A binder to this site on a rosid chromo domain-containing protein had to accommodate exposed aromatic side chains interspersed with acidic, basic and neutral polar groups. All structures and outcomes described here were computed predictions, untested by experiment.

Target: MKDLSRDESKRAPITVVTAFDKDVEYILADRVIQKRGVPNYTEYLVKWKGLPDSEVSWERGDTLWQFTEHIQQYKDEDATMTS

Starting antibody Fv: VH: QVQLPESGPRLVKPSETLSLTCSVSGESGSVVSGTLTWIRQHPGKGLEWIGNIINGEIIKYSPSLKTRLTISIDTSKNQFYLRLNSATAADTAVYYCARWIPGSGRSGDDDAAKVVWGQGTTVTVSS VL: DIVMTQSPLSLPVTPGEPASISCRSSQSLYDEDFNNQLDWYLQKPGQSPQLLIYLAYNRASGVPDRFSGSGSGTYFTLKISRVEAEDVGVYYCMQKTNLLFTFGQGTKVEIK

Here is the predicted structure of the unmutated complex.
């Protein structure tokens, strides 16, 4: 069972900012990358748990295969804003 | 540095529950981060996926085992568990714990590609 | 359920020569977000498996450049440009779409 008794428990990932284990907090944006001779691919702008907004980064979608639900949530929210 | 020792009884009698523990230890290892996985390998055979827990929240089971299978974690002990009910001789195998590490994003290293495997533990189901 | 079929199942090789292993899936492994969700693993004798190639094309850290992956959709290939004695073992492809994993049967590579 996940223990949510401490808001500060998320600070341990910040303290362990060794770049070995990072979790997606949410997805901010997406973009399609077009290069000659390479199939188009999508990148997502990621806000990382426990890191400030200055540490957001564009990540290739294929590296985010474990974060399917965060991506789906972003797509669901984006669709409601564009409609 | 992450280590995934598997433990549990090496001999299980038919119809009993096969129970295994994976202890996630070492720097930066966490049962609520990344994808924790049970995989088994029958004697002389290939690898068979059993189930996952993803980011401590989402559980996926192999369709062939799902009616007998429970996967869980204990965050206070940082442990990952397998329970397989109604064991039969067909469950005899080496059982592996593995962890797919979430991506790092900032460092330029592709940590999403890293996977750590335990050494495996042999379980025999026999009278 | 996605079925993964490897060919060949046994591959005797001579050191210094190329080797090729194929993997076919019963459904496309391509996803517009995650690309081709296919990994390759090597299990050396007496060892746990180790990652070689992830997401069809990318060598894992520390994997020599003689290993390469190719393919898309339902058909994928692992190539070893020049086999070395340390490359013996069983090679597995694994699909990971929808966070469900399926291994191929394995290809045993051994020195003839």
């Amino acid at each position: 069972m996940k223990d949510l008794s401490r808001d500060e428990s998320k600070r341990a990932p910040i303290t362990v900012v060794t770049a070995f284990d990072k979790d997606v907090e949410y997805i901010l944006a997406d973009r399609v990358i077009q290069k000659r001779g390479v199939p188009n691919y999508t990148e997502y702008l990621v806000k990382w748990k426990g890191l400030p907004d200055s540490e957001v980064s564009w990540e290739r979608g294929d590296t985010l295969w474990q974060f399917t639900e965060h991506i789906q949530q972003y797509k669901d929210e984006d669709a409601t804003m564009t409609s | 540095q992450v280590q995934l020792p598997e433990s549990g009884p090496r001999l299980v009698k038919p119809s009993e529950t096969l129970s295994l523990t994976c202890s996630v230890s070492g720097e930066s290892g966490s049962v609520v981060s990344g994808t924790l996985t049970w995989i088994r390998q029958h004697p002389g055979k290939g690898l068979e996926w059993i189930g996952n827990i993803i980011n401590g929240e989402i559980i996926k089971y192999s369709p062939s085992l799902k009616t007998r299978l429970t996967i869980s974690i204990d965050t206070s002990k940082n442990q990952f568990y397998l329970r397989l009910n109604s064991a039969t001789a067909a469950d005899t195998a080496v059982y592996y714990c593995a962890r797919w590490i979430p991506g790092s994003g900032r460092s330029g290293d592709d940590d999403a590609a890293k996977v750590v495997w335990g050494q495996g533990t042999t379980v025999t189901v026999s009278s | 359920d996605i079925v993964m079929t490897q060919s060949p199942l046994s591959l005797p090789v001579t050191p210094g020569e190329p080797a090729s292993i194929s993997c076919r899936s019963s459904q496309s492994l391509y996803d517009e977000d995650f690309n081709n969700q296919l990994d390759w693993y090597l299990q050396k004798p007496g060892q746990s498996p180790q990652l070689l190639i992830y997401l069809a094309y990318n060598r894992a850290s520390g994997v020599p450049d003689r290993f390469s992956g190719s393919g898309s959709g339902t058909y994928f290939t692992l190539k070893i440009s020049r086999v070395e004695a340390e490359d013996v073992g069983v090679y597995y492809c694994m699909q990971k779409t929808n966070l469900l994993f399926t291994f191929g049967q394995g290809t045993k590579v051994e020195i003839k």

Numbering is sequential along each chain. Binder residues are marked HC (heavy chain) or LC (light chain), and unmarked residues are the target's. The starting Fv was the first working design.

HC I101A + LC D33Y replaced an isoleucine whose backbone hydrogen-bonded to Gln66 and an aspartate that bonded to Tyr44, Lys75 and the Asp62 backbone. In predicted binding, this variant underperformed the working design. No reliable pose emerged, leaving the cause unresolved.

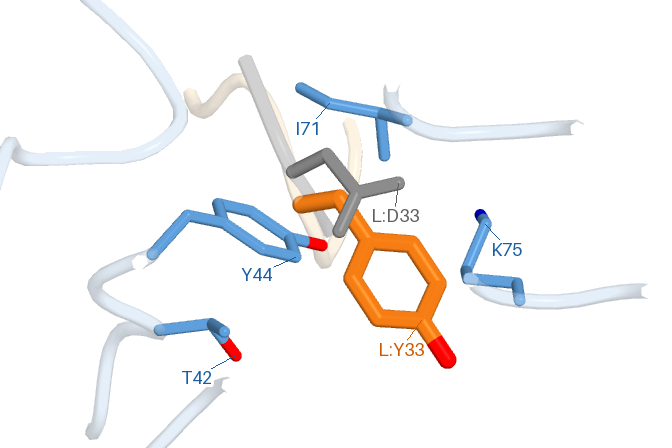
LC D33Y near Tyr44 and Lys75, with the old side chain gray, the new orange and target residues blue. Each close-up shows one of several predicted models, with close polar atoms joined by dashes; the text goes by what most predictions agree on, which may be fewer bonds.

HC S33T + HC P102V changed a serine grazing Asp21 and Asp23 and a proline resting against Asp21 and Lys22. All told, the variant was predicted to bind more weakly. It could not be placed confidently, so contacts offered no explanation.

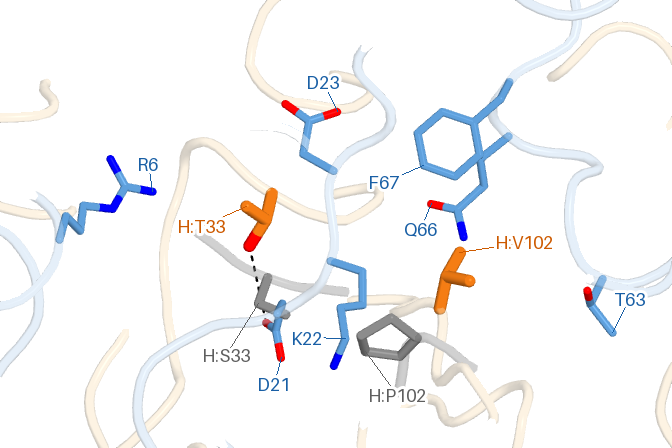
HC S33T + HC P102V near Asp21, Lys22 and Asp23.

HC G103L added a side chain where CDR-H3 had only brushed Trp48. Predicted target engagement improved, and this became the working design. The leucine packed against Trp48, Glu59 and Thr63 and made a backbone hydrogen bond with Lys22. Covering this partly aromatic patch probably outweighed the lost salt bridge between LC Glu32 and Lys75.

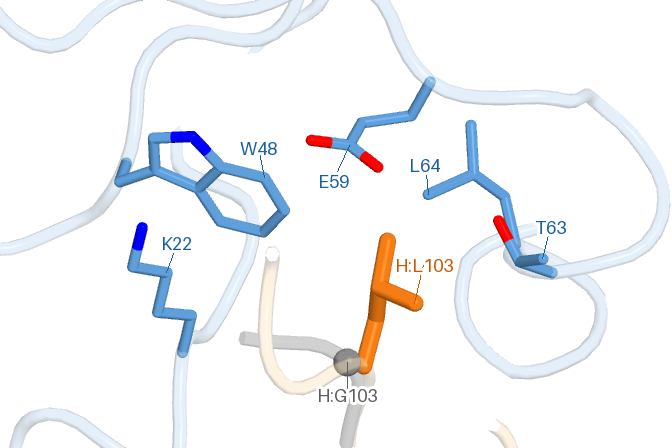
HC G103L near Trp48, Glu59 and Thr63.

HC I58K + LC D33V altered an isoleucine lying against Glu69 and the aspartate bonded to Tyr44 and Lys75. The variant outperformed the working design in modelled binding and replaced it. The lysine formed a salt bridge with Glu69, while the valine traded side-chain bonds for packing against Tyr44 and Gly61, keeping the Asp62 backbone bond. Charge pairing plausibly helped, although neither mutation was isolated.

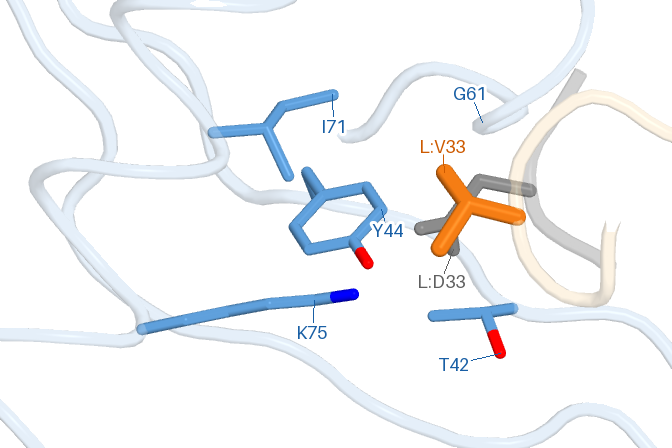
LC D33V near Tyr44, Gly61 and Lys75.

HC L103G + HC G105R removed the leucine covering Trp48, Glu59 and Thr63 and enlarged a glycine bordering Lys22 and Glu59. Overall, predicted binding was about the same, and the working design stood. In a shifted pose, the new arginine lay against Phe20, Lys22 and Trp48, perhaps compensating for the leucine.

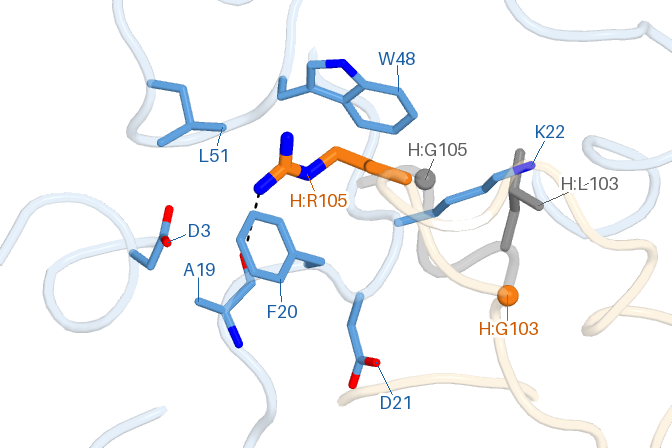
HC L103G + HC G105R near Phe20, Lys22 and Trp48.

HC T35I + HC S104L replaced a threonine that hydrogen-bonded to Gln66 through both backbone and side chain, and a serine skimming Lys22. Computed engagement fell sharply, with no dependable pose. Loss of the threonine hydroxyl was a plausible cause, though either mutation could have contributed.

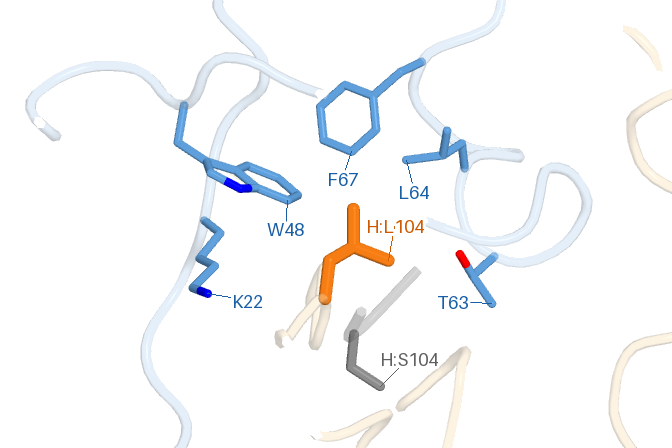
HC S104L near Lys22, Trp48 and Phe67.

HC S33N + HC N55G changed a serine hydrogen-bonded to Asp23 and an asparagine that touched Phe67 and bonded to the Gln66 backbone. The variant's predicted binding fell short of the working design's. The new asparagine packed against Asp21 and the glycine made no lasting contact, suggesting that the lost hydrogen bonds mattered.

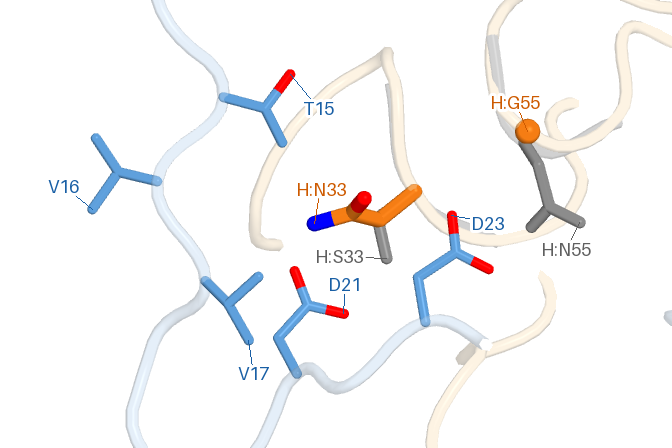
HC S33N + HC N55G near Asp21 and Asp23, with the old binder overlaid on the new pose.

HC P102W + LC Q37V replaced the proline, now against Asp21 and Phe67, and a glutamine at the edge of Trp65. Altogether, the variant was predicted to bind far more weakly. The tryptophan reached Lys22, Trp48, Glu59 and Phe67, but the pose moved and hydrogen bonds to Asp23 and Gln66 disappeared. Its bulk may have displaced these polar contacts.

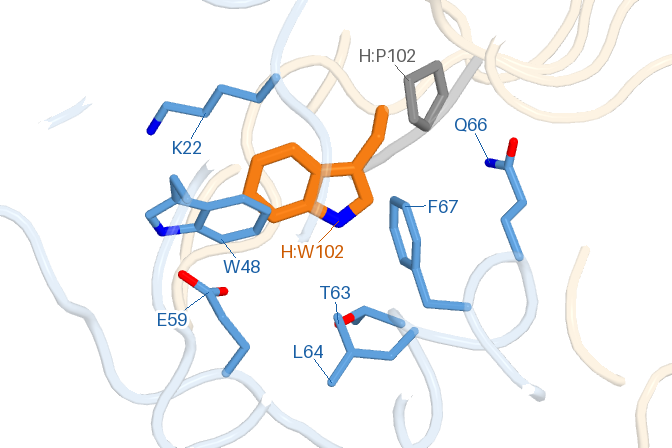
HC P102W near Trp48, Glu59 and Phe67.

HC G34T enlarged a glycine in marginal contact with Asp23 and Gln66. Predicted engagement was greatly reduced, and the pose was uncertain. A branched side chain may have crowded or distorted the backbone beside HC Thr35.

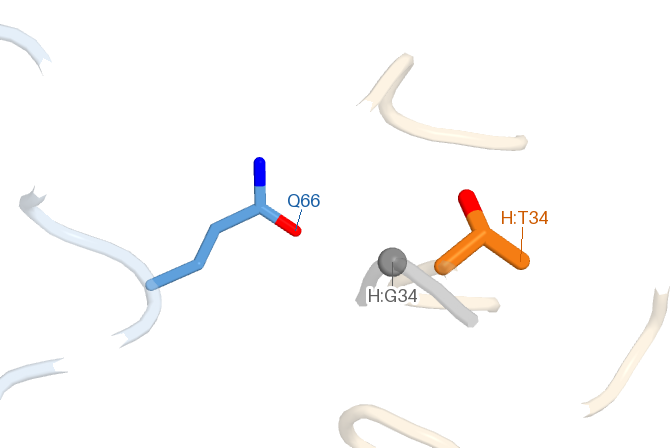
HC G34T near Gln66.

HC G29R changed a CDR-H1 glycine that scarcely reached Asp21. The variant's computed binding paralleled that of the working design, which was retained. The arginine found no stable partner. A shifted pose exchanged bonds to Asp21 and Asp23 for others to Glu59 and Asp62, apparently an even trade.

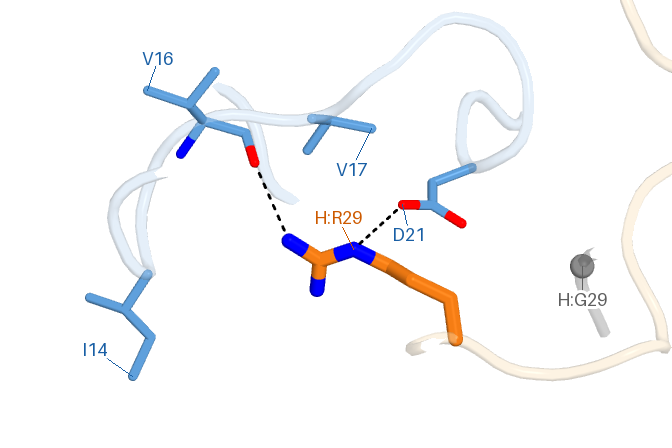
HC G29R near Val17 and Asp21, with the old binder overlaid on the new pose.

HC L103N + LC F34I replaced the leucine on Trp48, Glu59 and Thr63 and a phenylalanine set against Leu64, Trp65, Thr68 and Ile71. On balance, predicted binding was weaker. The asparagine made only glancing contacts and the isoleucine kept just Trp65 and Thr68, so reduced packing at either position could explain the decline.

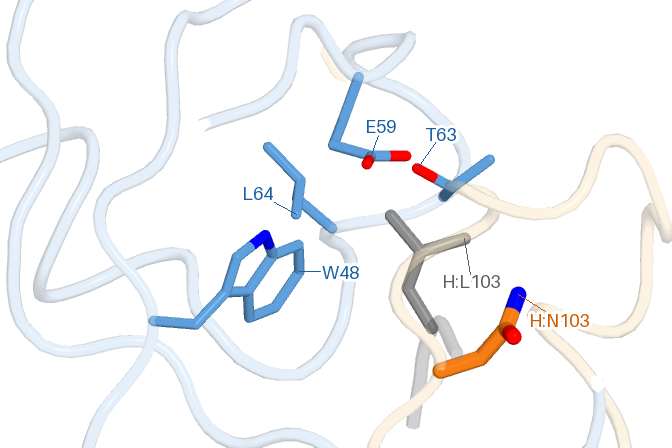
HC L103N near Trp48, Glu59 and Thr63.

HC G34D placed an acid at the glycine bordering Asp23 and Gln66. Modelled engagement was reduced. The aspartate only grazed Gln66, and the pose shifted, breaking bonds to Asp21, Asp23 and Gln66. Together with the threonine result, this suggested little room for a side chain.

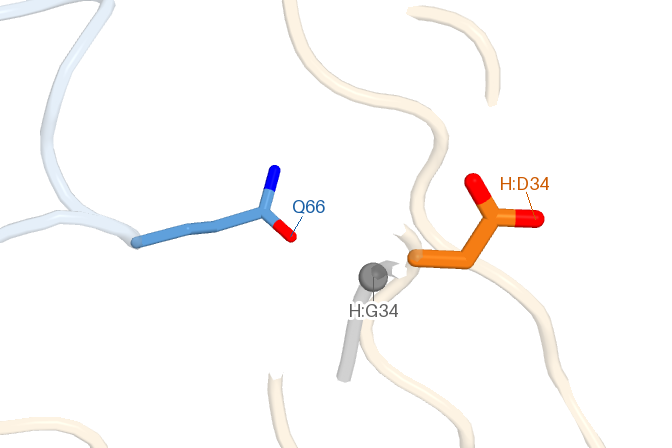
HC G34D near Gln66.

HC R99Y replaced the arginine paired with Asp21. In predicted binding, the variant underperformed the working design by a wide margin. The tyrosine made no persistent contact, and HC Pro102 also left Asp21, pointing to the value of a positive charge facing this carboxylate.

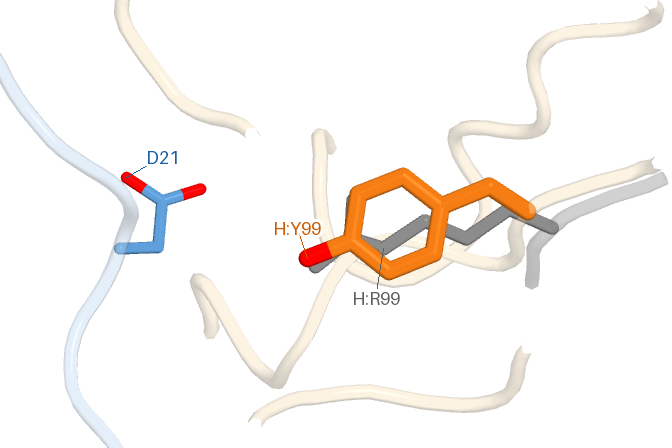
HC R99Y near Asp21.

HC W100F + HC G105R changed a tryptophan packed against Trp65 and the glycine near Lys22 and Glu59. All told, predicted binding hardly differed, and neither mutation was kept. The phenylalanine still met Trp65, suggesting that a smaller ring sufficed. The arginine made only slight contacts, perhaps because HC Leu103 already covered Trp48.

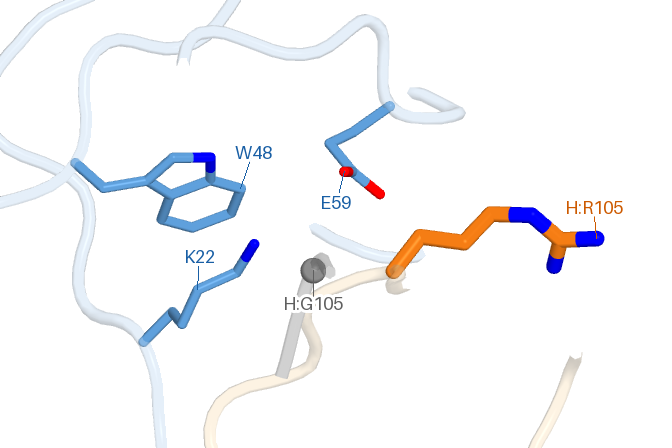
HC G105R near Lys22, Trp48 and Glu59.

HC T35L altered only the threonine hydrogen-bonded to Gln66. Computed engagement dropped steeply, and no trustworthy pose was found. Like isoleucine, leucine is larger than threonine and lacks a hydroxyl, supporting a need for a small polar residue here.

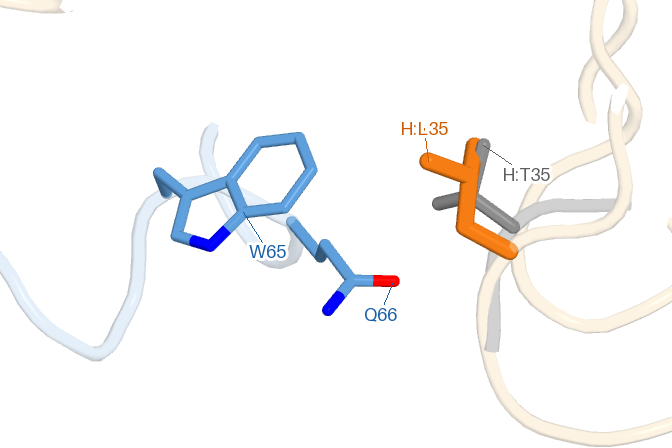
HC T35L near Trp65 and Gln66, with the variant overlaid on the earlier pose.

HC P102F + LC V33H replaced the proline on Asp21 and Phe67 and the valine on Tyr44 and Gly61. The variant's predicted binding lagged far behind the working design's. The histidine hydrogen-bonded to Tyr44 and Lys75, but the pose moved and the phenylalanine took over Trp48 and Glu59 from HC Leu103. A large ring in place of the proline again seemed disruptive, though it was never tested alone.

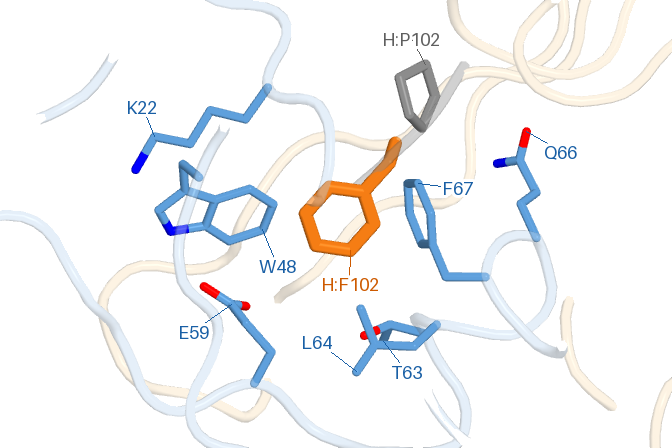
HC P102F near Trp48, Glu59 and Phe67, with the old binder overlaid on the new pose.

LC V33T + LC N58D changed the same valine on Tyr44 and Gly61 and a CDR-L2 asparagine without stable target contact. Overall, the variant was predicted to bind more strongly and became the working design. The threonine kept the valine's contacts and the aspartate found no partner, so neither directly explained the gain. Elsewhere, HC Pro102 gained packing against Lys22 and LC Gln37 bonded to the Asp62 backbone.

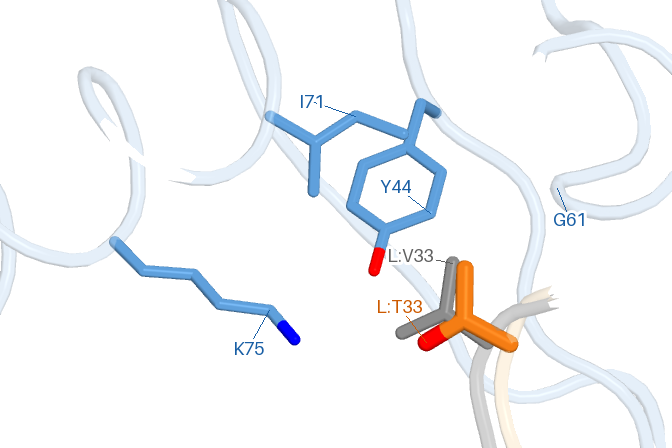
LC V33T near Tyr44 and Gly61.

LC L55D replaced a leucine resting against Asp62. Predicted engagement was far below that of the working design, and the complex could not be modelled with confidence. Repulsion between the carboxylates was a likely cause.

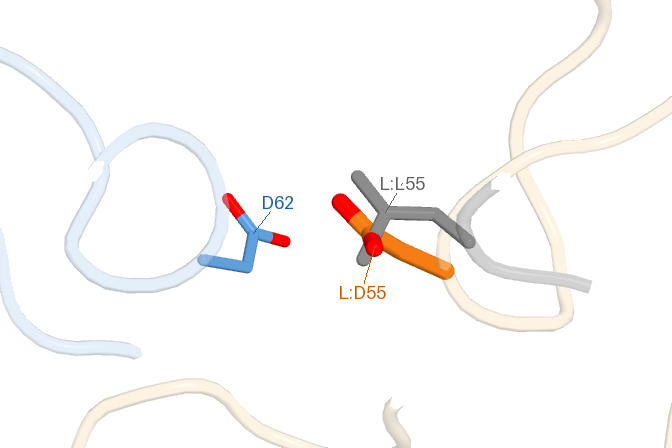
LC L55D near Asp62.

The best design overall carried HC I58K + HC G103L + LC D33T + LC N58D. Its predicted binding was far better than that of the starting Fv, and its interface was modelled with moderate confidence.

Final sequence: VH: QVQLPESGPRLVKPSETLSLTCSVSGESGSVVSGTLTWIRQHPGKGLEWIGNIINGEKIKYSPSLKTRLTISIDTSKNQFYLRLNSATAADTAVYYCARWIPLSGRSGDDDAAKVVWGQGTTVTVSS VL: DIVMTQSPLSLPVTPGEPASISCRSSQSLYDETFNNQLDWYLQKPGQSPQLLIYLAYDRASGVPDRFSGSGSGTYFTLKISRVEAEDVGVYYCMQKTNLLFTFGQGTKVEIK

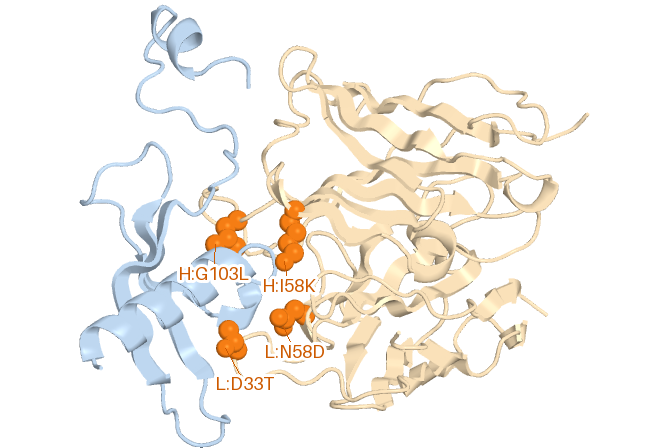
The final complex, with the target pale blue, the binder pale orange and side chains that differ from the start as orange spheres.

The predictions favored a binder that combined nonpolar packing with well-placed polar groups. Trp65 was covered by an aromatic ring at HC 100 together with LC Phe34, LC Lys96, LC Leu99 and LC Phe101, and Trp48 by a leucine at HC 103. The preferred polar partners were HC Thr35 for Gln66 and HC Arg99 for Asp21. On the weaker evidence of paired mutations, the predictions also favored HC Lys58 for Glu69, hydrogen bonds from HC Ser33 and HC Asn55, and a compact threonine or valine at LC 33. They disfavored larger nonpolar residues at HC 35, a side chain at HC 34, an acid at LC 55 and, probably, aromatic rings in place of HC Pro102.